Engineer: The target is a thioredoxin domain-containing protein from Bacteroidota: MEKYTMKNYSFIIIAFVFLTLIAEPANGQNFSQIRMTDLEKILSAKEDKLLVVNFWATWCPPCVKELPHFQKVAKEYNKEKVLFLLVSIDFPSQIDSHLRPFLKKNNVALDVALMMDTDQNEWIDKVDPSWQGNIPVTLMLNNVKKTRKFHSGDLDETELRNMINSLL
The starting antibody Fv, numbered sequentially along each chain, is: VH: QVQLVESGGGLVKPGGSLRLSCAASGFTFSDSKMSWVRQAPGKGLEWVGRIKTKSKSYTTDYAAPVKGRFTFSRDDSKNTLYLQMSSLKTEDTALYYCTTMIPYGEDSPEEFVYWGQGTLVTVSS VL: DIQMTQSPSSLSASVGDRVTITCRASQSIGFFLNWYQQKPGKAPKFLIYAANQLAGGVPSRFRGSGSGTDFTLTISSLQPEDFATYYCQQYRRKPWTFGQGTKVEIK

Modelled complex:
Amino acid sequence: MEKYTMKNYSFIIIAFVFLTLIAEPANGQNFSQIRMTDLEKILSAKEDKLLVVNFWATWCPPCVKELPHFQKVAKEYNKEKVLFLLVSIDFPSQIDSHLRPFLKKNNVALDVALMMDTDQNEWIDKVDPSWQGNIPVTLMLNNVKKTRKFHSGDLDETELRNMINSLL
Amino acid sequence: QVQLVESGGGLVKPGGSLRLSCAASGFTFSDSKMSWVRQAPGKGLEWVGRIKTKSKSYTTDYAAPVKGRFTFSRDDSKNTLYLQMSSLKTEDTALYYCTTMIPYGEDSPEEFVYWGQGTLVTVSS
Amino acid sequence: DIQMTQSPSSLSASVGDRVTITCRASQSIGFFLNWYQQKPGKAPKFLIYAANQLAGGVPSRFRGSGSGTDFTLTISSLQPEDFATYYCQQYRRKPWTFGQGTKVEIK
Repeated sequence: MEKYTMKNYSFIIIAFVFLTLIAEPANGQNFSQIRMTDLEKILSAKEDKLLVVNFWATWCPPCVKELPHFQKVAKEYNKEKVLFLLVSIDFPSQIDSHLRPFLKKNNVALDVALMMDTDQNEWIDKVDPSWQGNIPVTLMLNNVKKTRKFHSGDLDETELRNMINSLL
Repeated sequence: QVQLVESGGGLVKPGGSLRLSCAASGFTFSDSKMSWVRQAPGKGLEWVGRIKTKSKSYTTDYAAPVKGRFTFSRDDSKNTLYLQMSSLKTEDTALYYCTTMIPYGEDSPEEFVYWGQGTLVTVSS
Repeated sequence: DIQMTQSPSSLSASVGDRVTITCRASQSIGFFLNWYQQKPGKAPKFLIYAANQLAGGVPSRFRGSGSGTDFTLTISSLQPEDFATYYCQQYRRKPWTFGQGTKVEIK
């Protein structure tokens, strides 16, 4: 089996994520495939924007329950100031059986990335050392303003709104 | 189909040595992390250790009771995993399973998806 | 080391019964929990990963649930082939540890 050359694919993934946050995004049927090295680049970006990064999976009931809250709240913010990224930890073997159908059925309009590093316990500590491996979790940060918050557990609309506003 | 076939078990005295082999087929062996898991007679399962792939420099991790006494190696050209045991103790008596995962690449979780039937090691005076 | 404690250590049940087995971790392991089924004289069979995801070919009567420290394996209607010993296993932190097993026997 021929291996993917991750250099070119990683560049396309990163550019696609940033470009779709500026341009009209696809209606939840497309997602970027990323590795931890790609995520590190996204989280280290030096733009004056609040990144709201949510880690989830289609098999995670509280993740699915909170998803509509993220989609509704995201519409209330200027996309030039607040960027949302939903990072799925679904297994790559379940893209066509679980992830794509879920994104379509739920009309997911926010940008989605699939973490291709499937050994999650090798990288979750790098996202936040307090992360115990549970989902959902939400990381919010702005590297220009030097603001950061890591939240463990699901968020309702009010909690999500308050957390974002406290970091603007 | 995926097959894992262990061999080399037997009766050995305390302080002795033994080398186990695991012949693999039906998957890309060189892309898979491999583990040994043991089960003492009438007891539960115990992880013995793991060896990673060539791209991770064949790094090994061992459970504390066997560290310094057991050595894992692999020959990717022969699709074979090895367990060299030395300074054997009576508490090492167990059925030794070779295990692997099918998930893509070396970043697969530690899920023991396929198991051999095991090879019995008896350490007795 | 993360200790995994299963409860009960054994149970007797009839075909058609609902069976519940619990597994508790000594510290949080998130969703990093597998379940295995082992019949006498056989190698363990991979049953559930990520606490609640069925492995390929596993019947839908099996269900995993839980996260953090408390996990449950449920068999909704026990079948003759389900009489076995069940093990949970954490893969959050080395060493990868198993519960002591729960034996499900014919009543």

Analyst: All structures and binding changes here are computed predictions, not laboratory measurements.

Engineer: With H: and L: marking the antibody's heavy and light chains, and target residues unprefixed, what does L:R92->H in CDR-L3 do?

Analyst: It gives a large predicted loss. The arginine lies against I124 and forms a salt bridge with D125. The variant has no reliable pose, but histidine, shorter and mostly neutral, probably cannot keep that bridge.

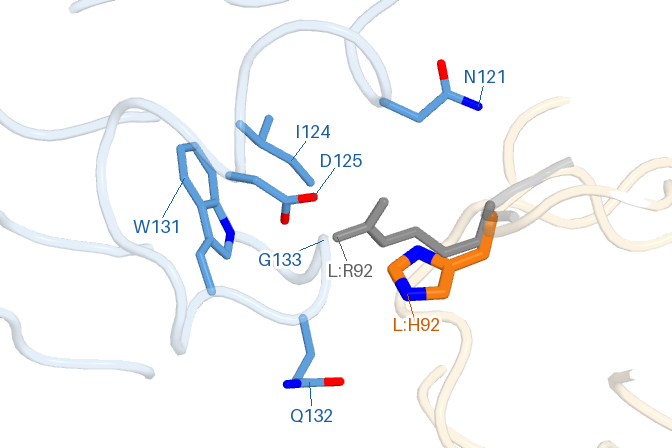
L:R92->H overlaid on the earlier pose, with the old side chain gray, the new one orange, and target residues including I124 and D125 blue. The close-ups each come from a single predicted structure, whose polar contacts are dashed; the text goes by what most predictions agree on, which may be fewer bonds.

Engineer: And L:R92->S?

Analyst: Predicted affinity is again far lower, and the binding geometry is uncertain. Both replacements give up length and positive charge, suggesting that this helix favors a long, basic partner.

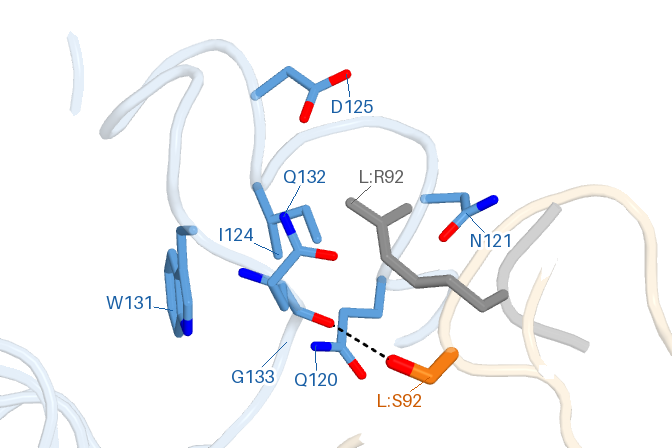
L:R92->S near N121, I124 and D125.

Engineer: What about L:G30->S in CDR-L1?

Analyst: That is a large predicted loss. Glycine just grazes Q132, G133 and N134. The variant cannot be placed confidently; perhaps even a small side chain crowds this target loop, or the CDR needs glycine's backbone freedom.

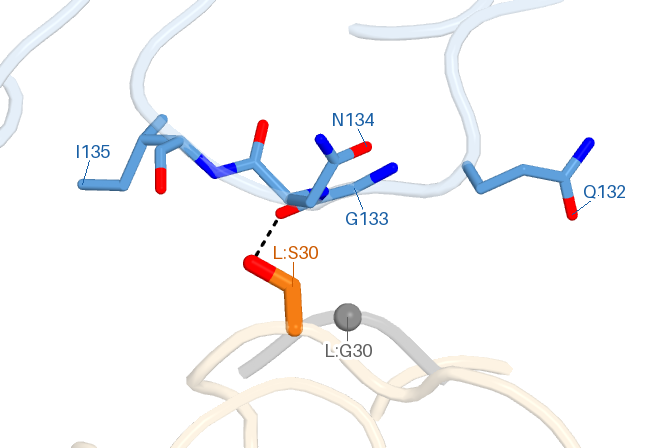
L:G30->S beside Q132, G133 and N134.

Engineer: How does H:E111->Q/L:G30->F fare?

Analyst: Predicted affinity falls sharply, with no dependable pose. H:E111 in CDR-H3 has no consistent target contact beforehand, while phenylalanine adds bulk where glycine skirts the target. Crowding is plausible, but this step does not separate the mutations.

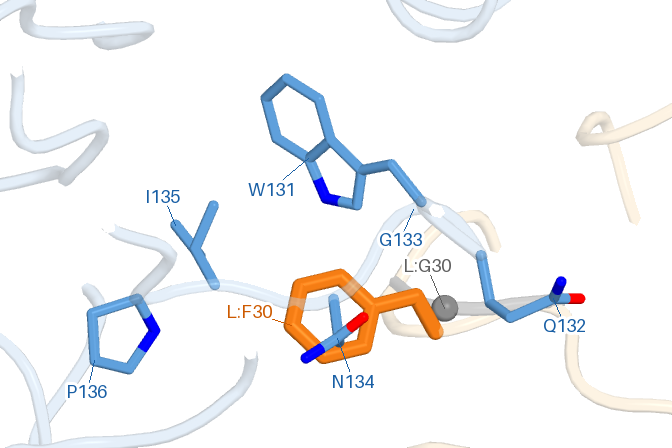
L:G30->F overlaid on the earlier pose near Q132, G133 and N134.

Engineer: And L:S28->Q/L:G30->Y, both in CDR-L1?

Analyst: The pair brings a large predicted loss. L:S28 originally rests against Q132, so both mutations enlarge residues facing the same loop. Either could interfere, and their new contacts are unresolved.

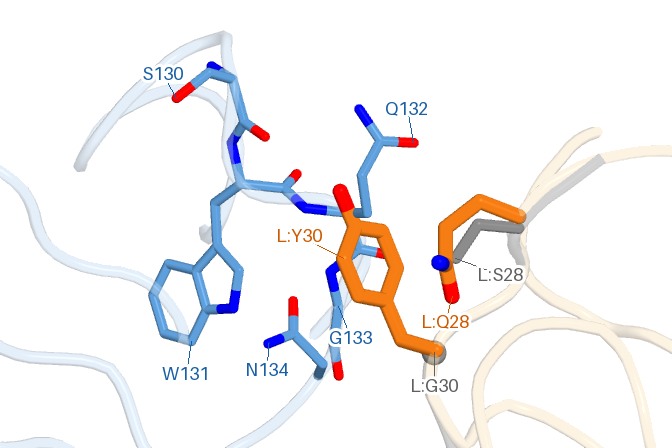
L:S28->Q/L:G30->Y overlaid on the earlier pose near W131, Q132 and G133.

Engineer: What happens with L:F32->W in the same CDR?

Analyst: Predicted affinity is lower. Phenylalanine nestles against Q120, N121, I124 and G133. Tryptophan stays aromatic but may be too large for that space, though its placement is uncertain.

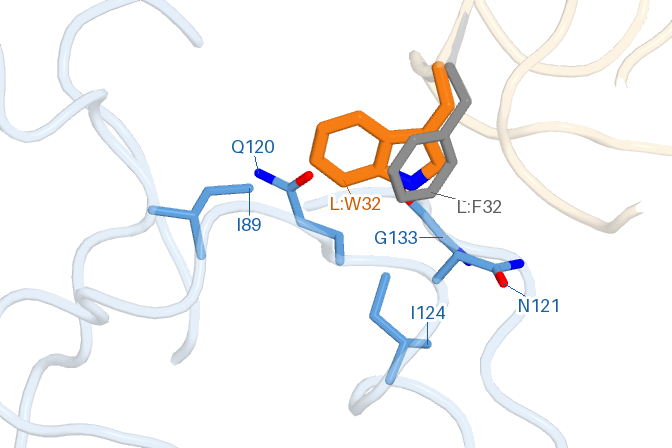
L:F32->W among Q120, N121, I124 and G133.

Engineer: What does L:Q53->H in CDR-L2 give?

Analyst: A predicted gain, making this the current lead. Glutamine contacts W59 alone, whereas histidine meets both W59 and F91. Its flat ring plausibly suits those aromatic side chains.

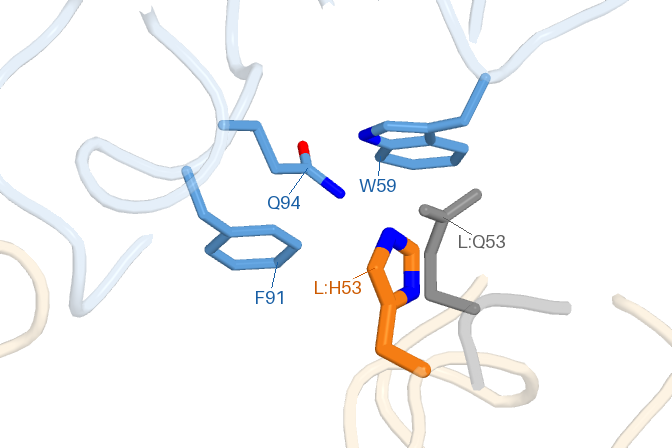
L:Q53->H beside W59, F91 and Q94.

Engineer: From there, what about L:H53->G?

Analyst: Predicted affinity drops steeply, and no trustworthy pose emerges. Glycine removes the side chain that meets W59 and F91, probably leaving that patch poorly covered.

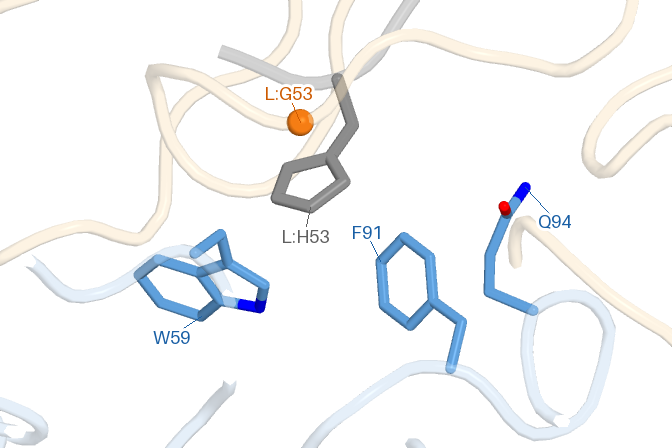
L:H53->G beside W59, F91 and Q94.

Engineer: And L:G30->L?

Analyst: The predicted loss is large. Leucine's contacts cannot be established, but as with serine, a side chain seems unwelcome where glycine brushes Q132 through N134.

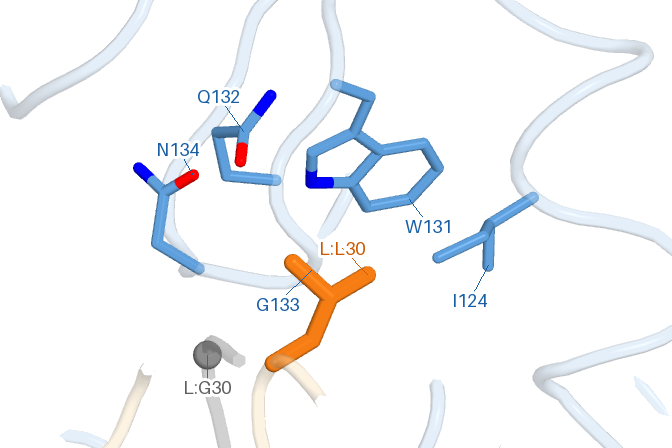
L:G30->L near Q132, G133 and N134.

Engineer: How about L:F32->I?

Analyst: Predicted affinity is much lower. Isoleucine only skims Q120, I124 and G133 and loses N121, although L:R92 gains a backbone hydrogen bond to N121. A branched hydrophobic group apparently cannot replace the ring's broad packing.

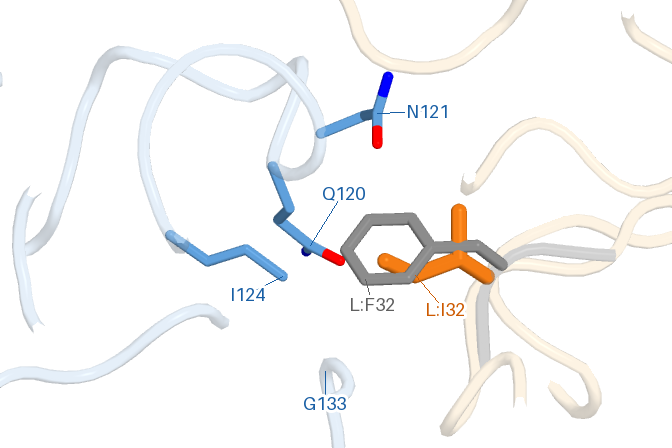
L:F32->I among Q120, N121, I124 and G133.

Engineer: What does H:D107->S in CDR-H3 do?

Analyst: It yields a predicted gain and joins L:H53 in the current lead. The mutation removes a negative charge, but neither residue touches the target consistently, so contacts do not explain the result.

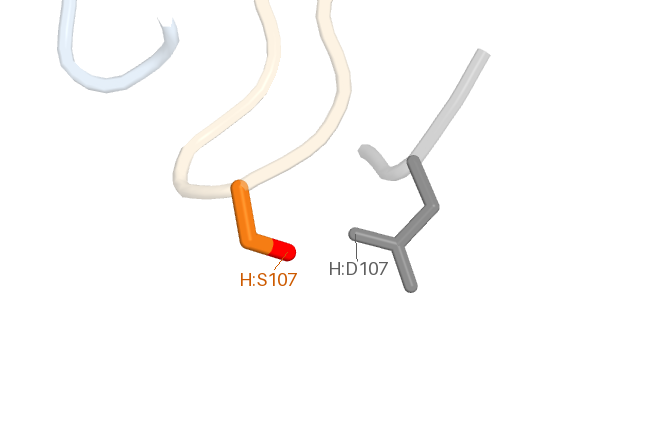
H:D107->S with the old binder overlaid on the new pose and no target residue close enough to draw.

Engineer: And L:R93->E in CDR-L3?

Analyst: A large predicted loss follows. Arginine forms a salt bridge with D125. The new arrangement is uncertain, but glutamate reverses the charge and would likely repel that aspartate.

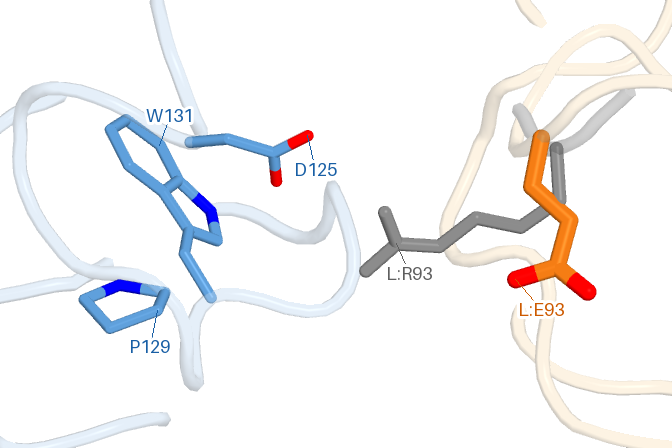
L:R93->E overlaid on the earlier pose near D125, P129 and W131.

Engineer: What about L:I29->V in CDR-L1?

Analyst: Predicted affinity is essentially unchanged, so the current lead keeps isoleucine. Both residues make only glancing contact with Q132, which may be why the smaller one is tolerated. Elsewhere, H:R50 gains a salt bridge with D119 and H:G105 a backbone hydrogen bond to T118, without net benefit.

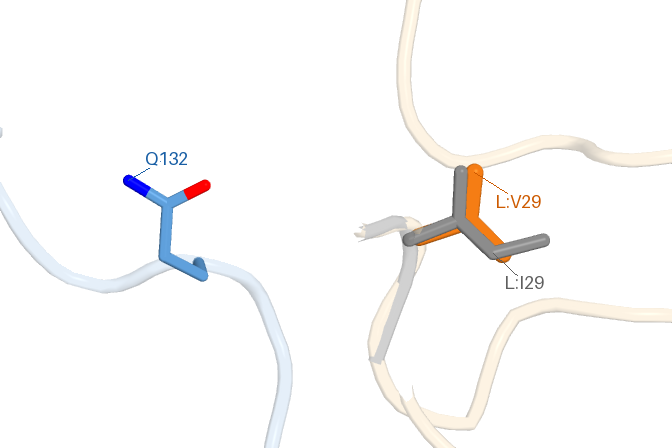
L:I29->V beside Q132.

Engineer: How does H:P109->K/L:F32->L turn out?

Analyst: Predicted affinity is far lower, with no reliable pose. H:P109 in CDR-H3 has no persistent target contact, whereas L:F32 packs against the Q120 to I124 stretch and G133. Losing the ring is the likelier cause, though replacing proline could also reshape CDR-H3.

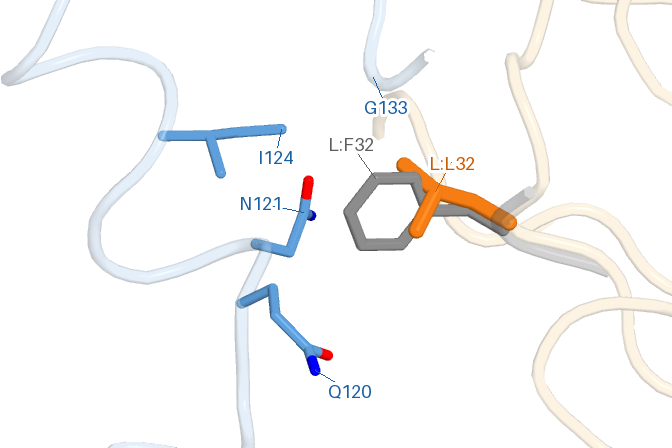
L:F32->L overlaid on the earlier pose near Q120, N121, I124 and G133.

Engineer: And H:M101->D/L:H53->N?

Analyst: Predicted affinity is higher, and both mutations enter the current lead. Before this step, histidine hydrogen-bonds to W59 and lies against W59 and F91. Asparagine keeps only the W59 packing, and its amide hydrogen-bonds to Q94. Position H:101 in CDR-H3 makes no lasting contact either way.

Nearby, L:N52 gains a hydrogen bond to the W59 backbone, L:A50 gains contact with W59, and L:F31 with N134, while H:Y104 loses T118. The fit around W59 may improve, but neither mutation can be credited alone.

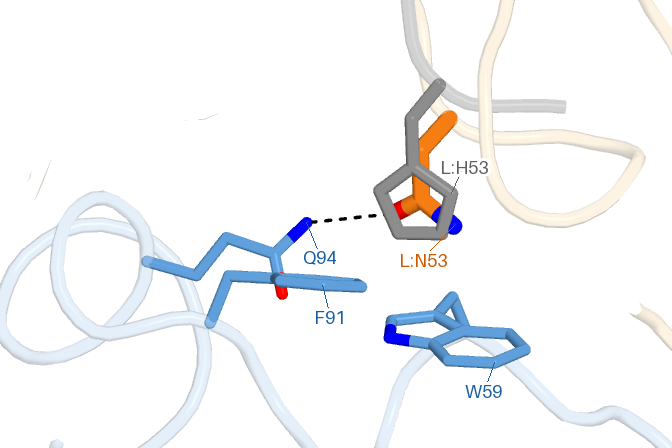
L:H53->N beside W59, F91 and Q94.

Engineer: What about L:F32->G/L:N53->Q?

Analyst: Together they cause a large predicted loss, and the pose is unresolved. Glycine strips away the ring's packing, while glutamine lengthens the amide that meets W59 and Q94. The starting design accommodates L:Q53, so the missing ring is the stronger suspect, although this step does not isolate it.

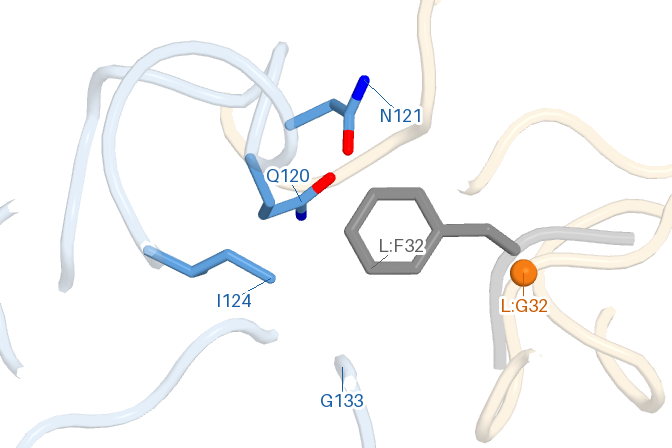
L:F32->G overlaid on the earlier pose near Q120, N121, I124 and G133.

Engineer: Which design is best overall?

Analyst: The one carrying H:M101->D/H:D107->S/L:Q53->N relative to the start, with far higher predicted affinity and a confidently modelled interface: VH: QVQLVESGGGLVKPGGSLRLSCAASGFTFSDSKMSWVRQAPGKGLEWVGRIKTKSKSYTTDYAAPVKGRFTFSRDDSKNTLYLQMSSLKTEDTALYYCTTDIPYGESSPEEFVYWGQGTLVTVSS VL: DIQMTQSPSSLSASVGDRVTITCRASQSIGFFLNWYQQKPGKAPKFLIYAANNLAGGVPSRFRGSGSGTDFTLTISSLQPEDFATYYCQQYRRKPWTFGQGTKVEIK

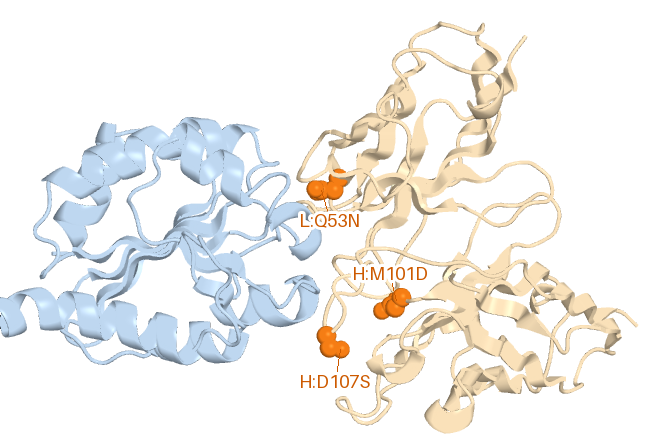
The final complex, with the target pale blue, the binder pale orange and side chains that differ from the start as orange spheres.

Engineer: What does this target want from a binder?

Analyst: The predictions favor an interface carried mainly by the light chain. Long, positive side chains at L:R92 and L:R93 pair with D125. L:F32 supplies a phenyl ring against Q120, N121, I124 and G133, and L:G30 leaves room beside the Q132 to N134 loop. Around W59 and F91, L:F31, L:Y49 and L:A50 provide packing, while L:N52 and L:N53 offer short amides to the W59 backbone and Q94.

In the final model, the heavy chain adds salt bridges from H:K33 to D119 and E122 and from H:K52 to E122, though neither lysine is varied, and H:E111 meets F91 and S93. Serine is favored at H:107 for reasons the contacts leave open, and H:D101 is supported only alongside L:N53.

The predictions argue against removing either CDR-L3 arginine, adding a side chain at L:30, swapping L:F32 for a larger ring or a nonaromatic residue, and leaving L:53 without a side chain.